**A nanobody on a glycine-rich loop: a 3D domain-containing protein from the Bacillus cereus group**

The most distinctive residue of this site is a tyrosine, held out on a loop that is otherwise rich in glycine and small polar residues. It offers a binder a broad aromatic face in a neighbourhood with few large side chains. The target is a 3D domain-containing protein from the Bacillus cereus group, and the binder is a nanobody, a single antibody domain.

Target sequence: KEEVKVQEVAKPKEEVKVQEVAKPKEEVKVQEVVKPKEEVKVQEEKAQEIAKAKEEAKAQEIAKAKEEAKAKEEAKAQEIAKAKEEAKAREIAKAKEEEKAREIAKAKEEEKAREIAKAKEESKNNIQSAKRELTVVATAYTADPSENGTYGGRVLTAMGHDLTVNPNMRIIAVDPKVIPLGSKVWVEGYGEAIAGDTGSAIKGNRIDVLMGTKSKAMNWGRQTVKVKIL

Starting nanobody sequence: QVKLQESGGGLVQPGGSLRLSCASSVPVSSANMMGWYRQAPGKQRELVAGIVLMGHPIYADSVKGRFTISRDDAKNTVFLQMNSLTTEDTAVYYCNANPSGRSSVDKYWGQGTQVTVSS

The two are predicted to dock like this:
């Protein structure tokens, strides 16, 4: 398959229509008998004067054009310098805003850490002052629909907690005759929890602890643990 | 073993009301979950309303503010008050119980009651 090469032709249209009214040899053809060289000399001096004035006018036009080009270049440079200064100011403002955001995030993290530390100390004190203690057999369950009944695709506790969206809640299933629903408890190896659920196999001194994943539930297995009612 | 018997369905005009009842052979006060589902022709069965052991009600978004689930422990019955009915509410309504709440094999269903909303 062949490619067509197109040779560009520079063109063209420089035409200048200059139709001077060249008077044919005018005035110079006037034959004066008194043709002293002085009249020819005067015409030559006038012609030189006109040529000099024309050259000066051309030079002035060129000089004016140069000044205009220089002014345009300076105006462009000033515009660029202004834009650069504005971009620098925006960059500085952005950096300042980012630094402020980092300081706020750091303060929030420190406050959260203090809240966690405070909650841990309160829990330790509550466990030491527990009113009642019992020993139970504890297994684990998850919020998986294969393990639980659902209502509209949700796994709910006996108290109405939505485990589908909160599968890591510290909730245990209990026999309500042994541990009243709503009780705050501490479970050895599990931590503080709410007795918020039931189960048909969860009777007597038996509980079921909620775990977020099947692997965590299997790792818990079946074990005998202490429960303190807080 | 759990027996559930629905009643109260029927034909009603748009904007009307119906009250469904579900008589239960298990104590409604001890059931982990009880509620109502519905199934319209060509659609999957969907939750309408439920009530957990401690009495907290749940509702499908499509019926919130119009339907109210309740239970009467002395009559061993769960009710569904349906107000401001529309043709979209036409379906067979099923009473449902899950006494343990934690096993799909413990789910029990009534035979259903037809609700038809038609002008």
């Amino acid at each position: 398959k062949e490619e067509v090469k197109v040779q560009e032709v520079a063109k063209p249209k420089e035409e200048v229509k200059v139709q001077e009214v060249a008077k044919p040899k005018e005035e110079v053809k006037v034959q004066e008998v008194v043709k002293p060289k002085e009249e020819v000399k005067v015409q030559e001096e006038k012609a030189q004067e006109i040529a000099k004035a024309k050259e000066e006018a051309k030079a002035q036009e060129i000089a004016k054009a140069k000044e205009e080009a220089k002014a345009k270049e300076e105006a462009k440079a000033q515009e660029i310098a202004k834009a650069k200064e504005e971009a620098k100011a925006r960059e500085i403002a952005k950096a300042k805003e980012e630094e402020k955001a980092r300081e706020i995030a750091k303060a929030k993290e420190e406050e959260k850490a203090r809240e966690i530390a405070k909650a841990k100390e309160e829990s330790k004190n509550n466990i030491q002052s527990a009113k009642r203690e019992l020993t139970v057999v504890a297994t684990a369950y998850t919020a998986d629909p294969s393990e639980n009944g659902t209502y509209g695709g949700r796994v709910l506790t006996a108290m109405g907690h939505d485990l589908t969206v909160n599968p890591n809640m510290r909730i245990i299933a209990v026999d309500p005759k042994v541990i009243p629903l709503g009780s705050k408890v501490w479970v050895e190896g599990y931590g503080e929890a709410i007795a918020g659920d039931t189960g048909s196999a969860i009777k007597g001194n038996r509980i079921d602890v909620l775990m977020g994943t099947k692997s965590k539930a299997m790792n818990w297995g079946r074990q005998t643990v202490k429960v303190k009612i807080l | 073993q759990v027996k559930l018997q629905e009643s109260g369905g029927g034909l009603v005009q748009p904007g009307g009301s119906l009250r469904l009842s579900c008589a239960s052979s298990v104590p409604v006060s001890s059931a982990n979950m009880m509620g109502w589902y519905r199934q319209a022709p060509g659609k999957q069965r969907e939750l309408v309303a439920g009530i957990v052991l401690m009495g907290h009600p749940i509702y499908a978004d499509s019926v919130k503010g119009r339907f109210t689930i309740s239970r009467d422990d002395a009559k061993n019955t769960v009710f569904l008050q349906m107000n401001s009915l529309t043709t979209e509410d036409t379906a067979v309504y099923y009473c449902n119980a899950n006494p343990s709440g934690r096993s799909s094999v413990d789910k029990y269903w009534g035979q259903g009651t037809q609700v038809t909303v038609s002008s």

Numbering is sequential along each chain, so the nanobody's numbers follow no antibody scheme. The tyrosine is the target's Tyr151. Around it lie Asn148, Gly149, Thr150 and Gly152. On one side is a mostly nonpolar stretch, Leu156 to Gly160, with Leu181 nearby; on the other is a more polar region containing Tyr141, Asp197, Thr198, Ser200 and Asp208.

The starting nanobody met this surface with all three CDRs. In CDR2, Val52, Leu53, Met54 and Ile58 covered the nonpolar stretch. In CDR1, Asn32 and Met33 packed nearby, while Met34 made a backbone hydrogen bond to Tyr151. In CDR3, Arg102 formed a salt bridge with the target's Asp208, and the side chain of Lys107 reached the backbone of Thr150. The framework residues Tyr37 and Leu47 also packed against Tyr151.

Structures and binding outcomes alike were computed, not measured; they are plausible, but remain predictions. Each candidate below was compared with the template, meaning the best design up to that point.

Candidate 1. The mutation was V52L, in CDR2, and it is predicted to diminish binding by a large margin. In the template, Val52 packed on the target's Leu156, Ala158, Met159 and Gly160. The model found no dependable placement for the leucine version, so its new contacts cannot be described. Leucine is just as nonpolar as valine but larger, and the likely problem is a lack of room for the extra bulk. The template was unchanged.

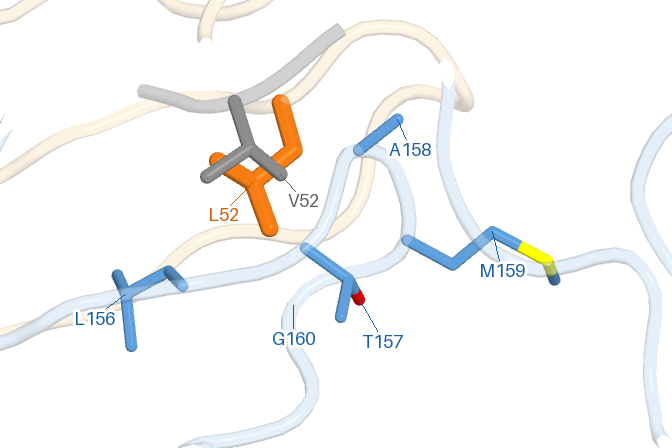
Close-up of V52L, with the old side chain in gray, the new one in orange and the target's Leu156, Thr157, Ala158, Met159 and Gly160 in blue. In every panel, a dashed line is a polar contact in that particular model; the text counts only contacts that most of the models share.

Candidate 2. Here M34I was introduced in CDR1, giving a poorer predicted binder than the template. Met34 had met the target through its backbone, with a hydrogen bond to Tyr151. The isoleucine version had no reliably modelled pose, so whether that bond survived is unknown. Since both side chains are nonpolar and the recorded contact belonged to the backbone, the contacts do not explain the loss. Met34 was kept.

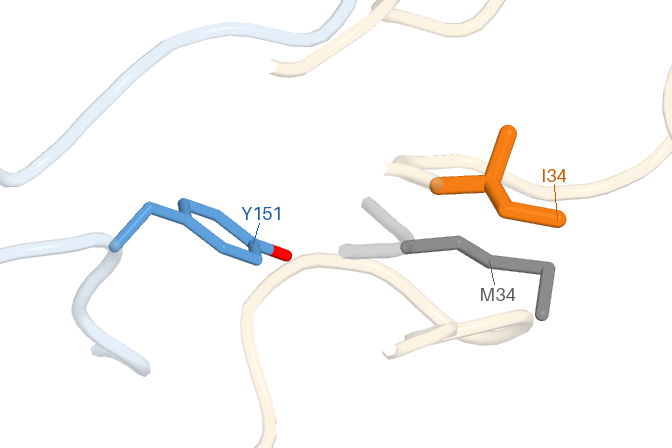
Close-up of M34I, with the target's Tyr151.

Candidate 3. Two mutations came together, L53Y in CDR2 and S100T in CDR3; the pair was inferior to the template by the score. Leu53 had packed on the target's Ala158 and shared a backbone-to-backbone hydrogen bond with it, while Ser100 had packed on Ser200. Neither replacement could be placed with confidence. Tyrosine is much bulkier than leucine and may have fitted poorly beside small Ala158, but this candidate cannot show which mutation did the harm. Neither was carried forward.

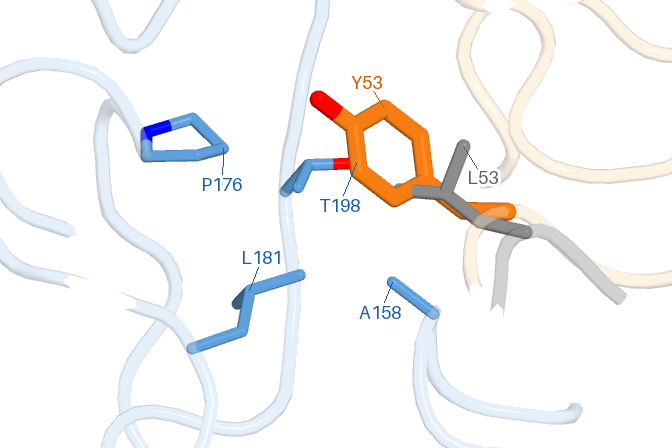
Close-up of L53Y, with the target's Ala158, Pro176, Leu181 and Thr198.

Candidate 4. G101D, in CDR3, brought a predicted loss of binding. Gly101 had contributed a backbone-to-backbone hydrogen bond with the target's Gly149. No trustworthy pose was obtained for the aspartate version, so the fate of that bond is uncertain. Aspartate adds both a side chain and a negative charge where glycine had neither, and one or both may have been unwelcome so close to the target loop. The template still stood.

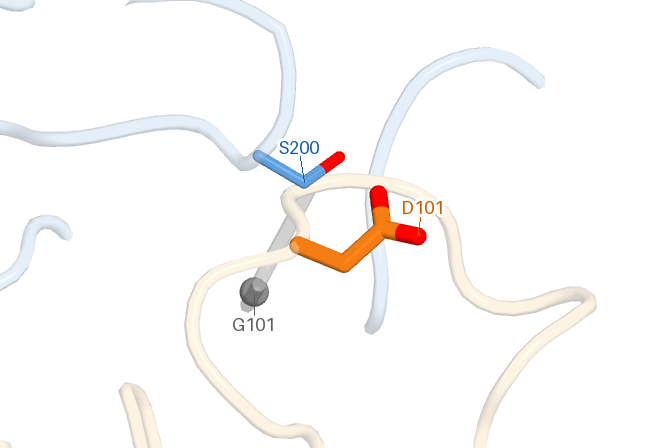
Close-up of G101D, with the variant laid onto the earlier design's pose and the target's Ser200 drawn.

Candidate 5. V52L returned, this time joined by its neighbour L53M, and the double mutant was a far poorer predicted binder than the template. The template's Val52 covered Leu156, Ala158, Met159 and Gly160, and its Leu53 packed on and hydrogen-bonded with Ala158. The modelled complex was again too uncertain to show what replaced these contacts. The larger leucine at position 52 may account for much of the loss, as V52L alone had also fared badly, but the share due to L53M remains unknown. Both original residues stayed.

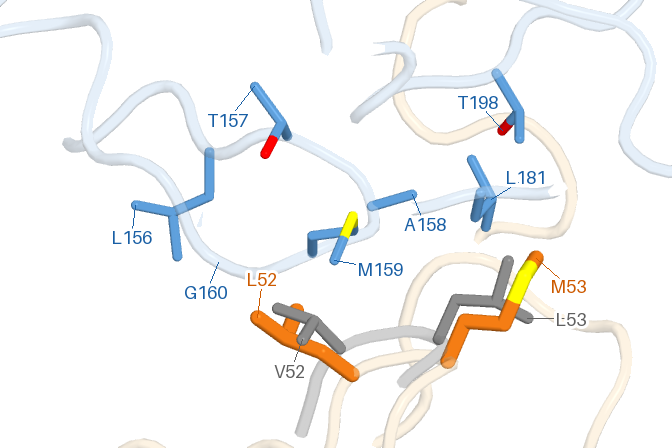
Close-up of V52L and L53M, with the target's Leu156, Thr157, Ala158, Met159, Gly160, Leu181 and Thr198.

Candidate 6. With L53F as its only change, this candidate is predicted to bind much less well than the template. Leu53 had rested against the target's Ala158, with the backbones of the two residues hydrogen-bonded. The phenylalanine version yielded no firm pose. Phenylalanine keeps the nonpolar character but adds a bulky ring, so size is a more likely culprit than polarity. Leu53 was retained.

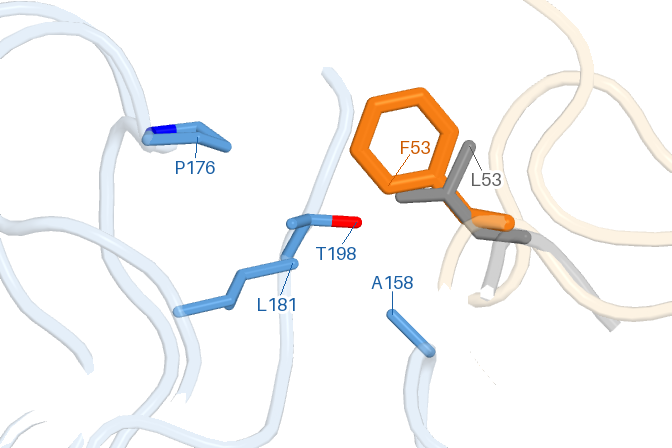
Close-up of L53F, with the target's Ala158, Pro176, Leu181 and Thr198.

Candidate 7. N96I, at the start of CDR3, is predicted to boost binding, and it became the new template. Asn96 had made only marginal contact with the target's Tyr151, whereas Ile96 packed against it. Elsewhere, the nanobody's Asn98 gained a hydrogen bond to Tyr151, and Arg102 came to pack on Asn148. A nonpolar side chain is a natural partner for an aromatic face, which probably explains part of the gain.

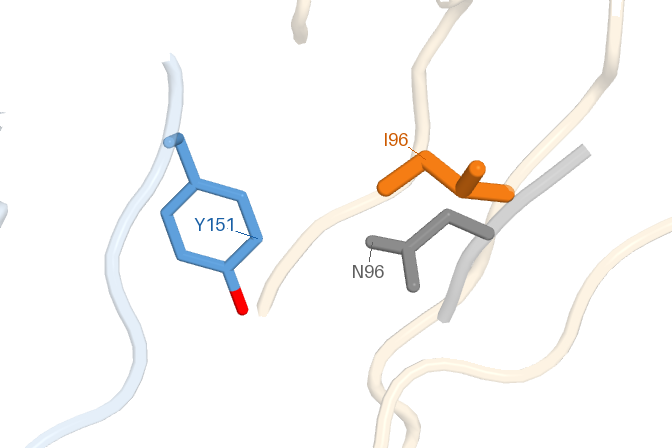
Close-up of N96I, with the target's Tyr151.

Candidate 8. In CDR2, I58M produced a large predicted loss relative to the template that now carried Ile96. Ile58 had packed on the target's Leu156, one nonpolar side chain against another. The methionine version could not be modelled with confidence, so it is unclear whether this contact persisted. Methionine is also nonpolar but longer and more flexible, and it may have filled the space less well. Ile58 remained.

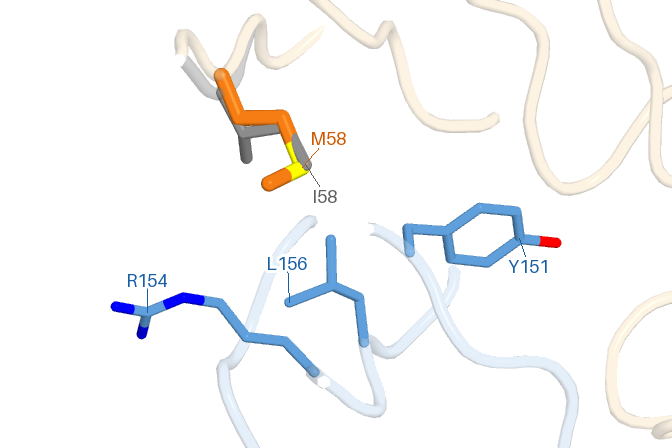
Close-up of I58M, with the target's Tyr151, Arg154 and Leu156.

Candidate 9. The CDR1 mutation N32F was far superior to the template by the score and was carried forward. Asn32 had been hydrogen-bonded to the target's Thr198. Phe32 gave up that bond and packed on Thr157 and Ala158 instead. The aromatic ring offers a larger nonpolar surface than asparagine, and the prediction suggests that this was worth more here than the lost hydrogen bond.

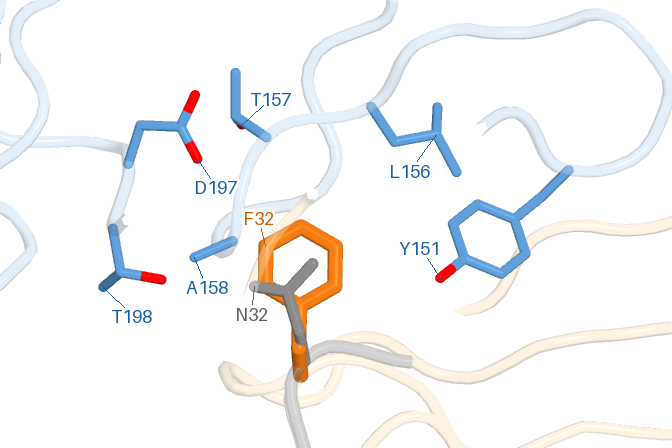
Close-up of N32F, with the target's Tyr151, Leu156, Thr157, Ala158, Asp197 and Thr198.

Candidate 10. S100P, in CDR3, left predicted binding essentially level with the template, which now held both Ile96 and Phe32. Ser100 had been only marginally in touch with the target's Ser200, and Pro100 was no closer. Around it, Asn98 gained packing on Tyr151, while Arg102 lost a backbone-to-backbone hydrogen bond with Gly149. With so little contact at position 100 before or after, a small effect is unsurprising. The mutation was not adopted.

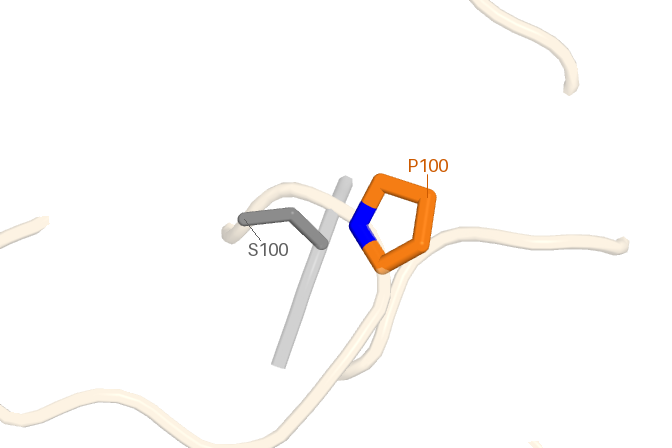
Close-up of S100P, with no target residue close enough to be drawn.

Candidate 11. S104T, also in CDR3, made no appreciable difference to predicted binding. Ser104 had only grazed the target's Gly149; Thr104 grazed Gly149 and Asn148. Serine and threonine are both small and carry a hydroxyl group, so this was a modest chemical change at a lightly engaged position. The template kept its serine.

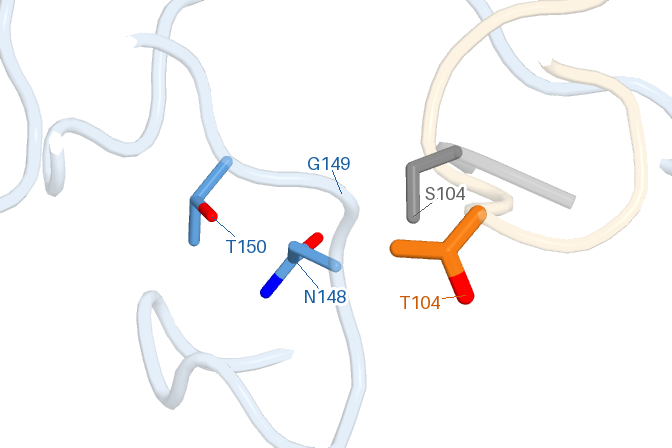
Close-up of S104T, with the target's Asn148, Gly149 and Thr150.

Candidate 12. F32Q revisited CDR1 and made a far poorer predicted binder than the template. Phe32 had packed on the target's Thr157 and Ala158. Gln32 kept packing on Ala158 and gained hydrogen bonds to Asp197 and Thr198, while Ser100 picked up a backbone-to-backbone hydrogen bond with Ser200. More hydrogen bonds thus came with a worse prediction. As with asparagine earlier, a polar side chain at position 32 seems unable to replace the nonpolar surface of the ring. Phe32 stayed.

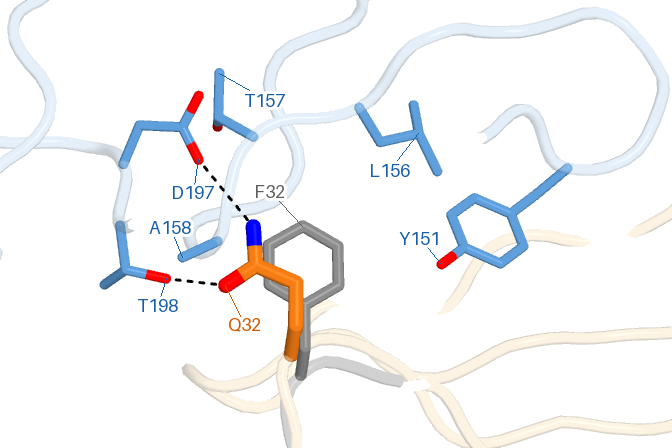
Close-up of F32Q, with the target's Tyr151, Leu156, Thr157, Ala158, Asp197 and Thr198.

Candidate 13. R102H and S104D were made together in CDR3, and the pair was a better predicted binder, becoming the new template. Arg102 had held a salt bridge with the target's Asp208, packed on Tyr141 and Asn148, and hydrogen-bonded with Asn148 and Gly149. His102 gave up the salt bridge but kept the packing on Tyr141 and both hydrogen-bonding partners, adding packing on Asp197 and a backbone-to-backbone hydrogen bond with Thr198. Asp104 gained a backbone-to-backbone hydrogen bond with Gly149, and the nearby Val105 now packed on Asn148. These added contacts may have offset the lost charge pairing, but the gain belongs to the pair and cannot be divided between its members.

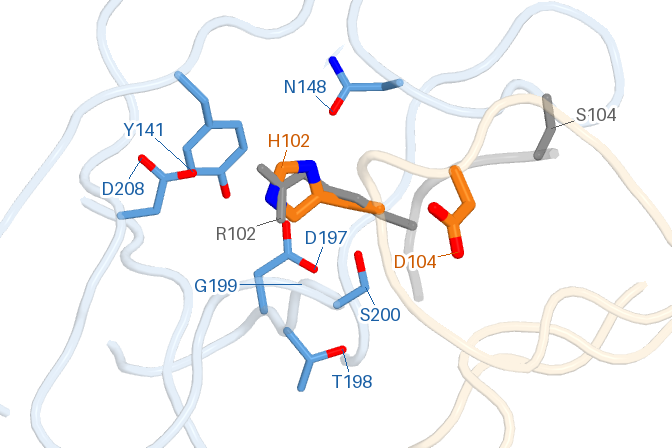
Close-up of R102H and S104D, with the target's Tyr141, Asn148, Asp197, Thr198, Gly199, Ser200 and Asp208.

Candidate 14. V105G, in the same loop, gave a predicted loss of binding. Val105 had packed on the target's Asn148; Gly105 had no lasting contact. Asp104 gained hydrogen bonds to Thr150, including one to its backbone, and Asn98 packed on Tyr151. Against this, His102 lost its packing on Tyr141 and Asp197 and its hydrogen bond to Asn148. Glycine has no side chain with which to replace valine's packing, and that absence probably contributed. Val105 was kept.

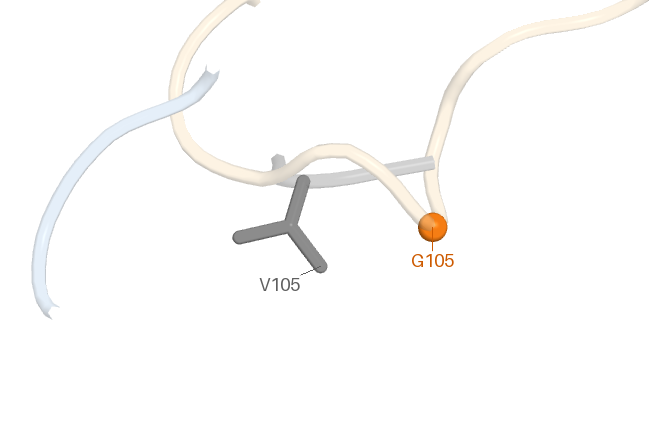
Close-up of V105G, with the old binder laid onto the new pose and no target residue close enough to be drawn.

The overall best design was therefore candidate 13, which combined N32F, N96I, R102H and S104D. It is predicted to bind far better than the starting nanobody, and its modelled interface is confident.

Final nanobody sequence: QVKLQESGGGLVQPGGSLRLSCASSVPVSSAFMMGWYRQAPGKQRELVAGIVLMGHPIYADSVKGRFTISRDDAKNTVFLQMNSLTTEDTAVYYCIANPSGHSDVDKYWGQGTQVTVSS

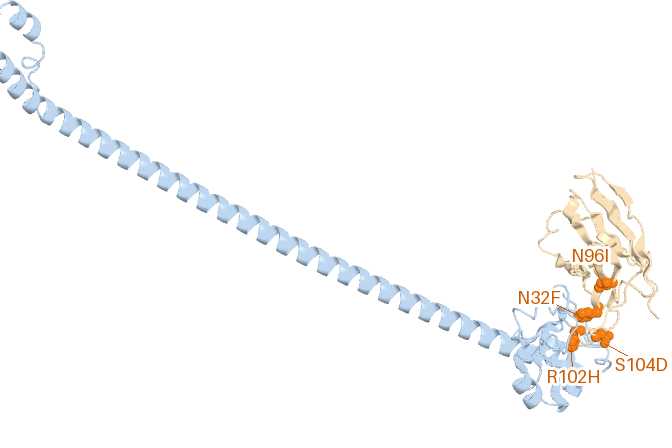
The whole final complex, with the target in pale blue, the binder in pale orange and the side chains that differ from the start shown as orange spheres.

What this target wants from a binder, so far as the predictions show, is a closely fitted nonpolar surface beside a loop held largely by hydrogen bonds. Over the stretch from Leu156 to Gly160, they favor valine at binder position 52 and isoleucine at 58; leucine and methionine, respectively, were strongly disfavored, although both are nonpolar. Leucine is favored at position 53, where phenylalanine alone did badly and tyrosine failed in company with another mutation. At position 32, the predictions favor phenylalanine over asparagine and glutamine, even though both polar residues could hydrogen-bond to the target.

Around Tyr151, they favor a nonpolar side chain at position 96, where isoleucine outdid asparagine. Methionine is preferred to isoleucine at position 34, for reasons the contacts leave open. Along the Asn148 to Thr150 loop, they favor glycine over aspartate at position 101 and valine over glycine at 105. Histidine at 102 with aspartate at 104 is favored as a pair; the salt bridge to Asp208 appears dispensable in that setting, but neither mutation was tested alone. Positions 100 and 104 tolerated proline and threonine, respectively, with little predicted effect.

The predictions therefore advise against adding bulk at positions 52 and 53, putting an acidic side chain at 101, or stripping away the side chain at 105. They also warn against judging a mutation by its hydrogen bonds alone: at position 32, nonpolar packing counted for more.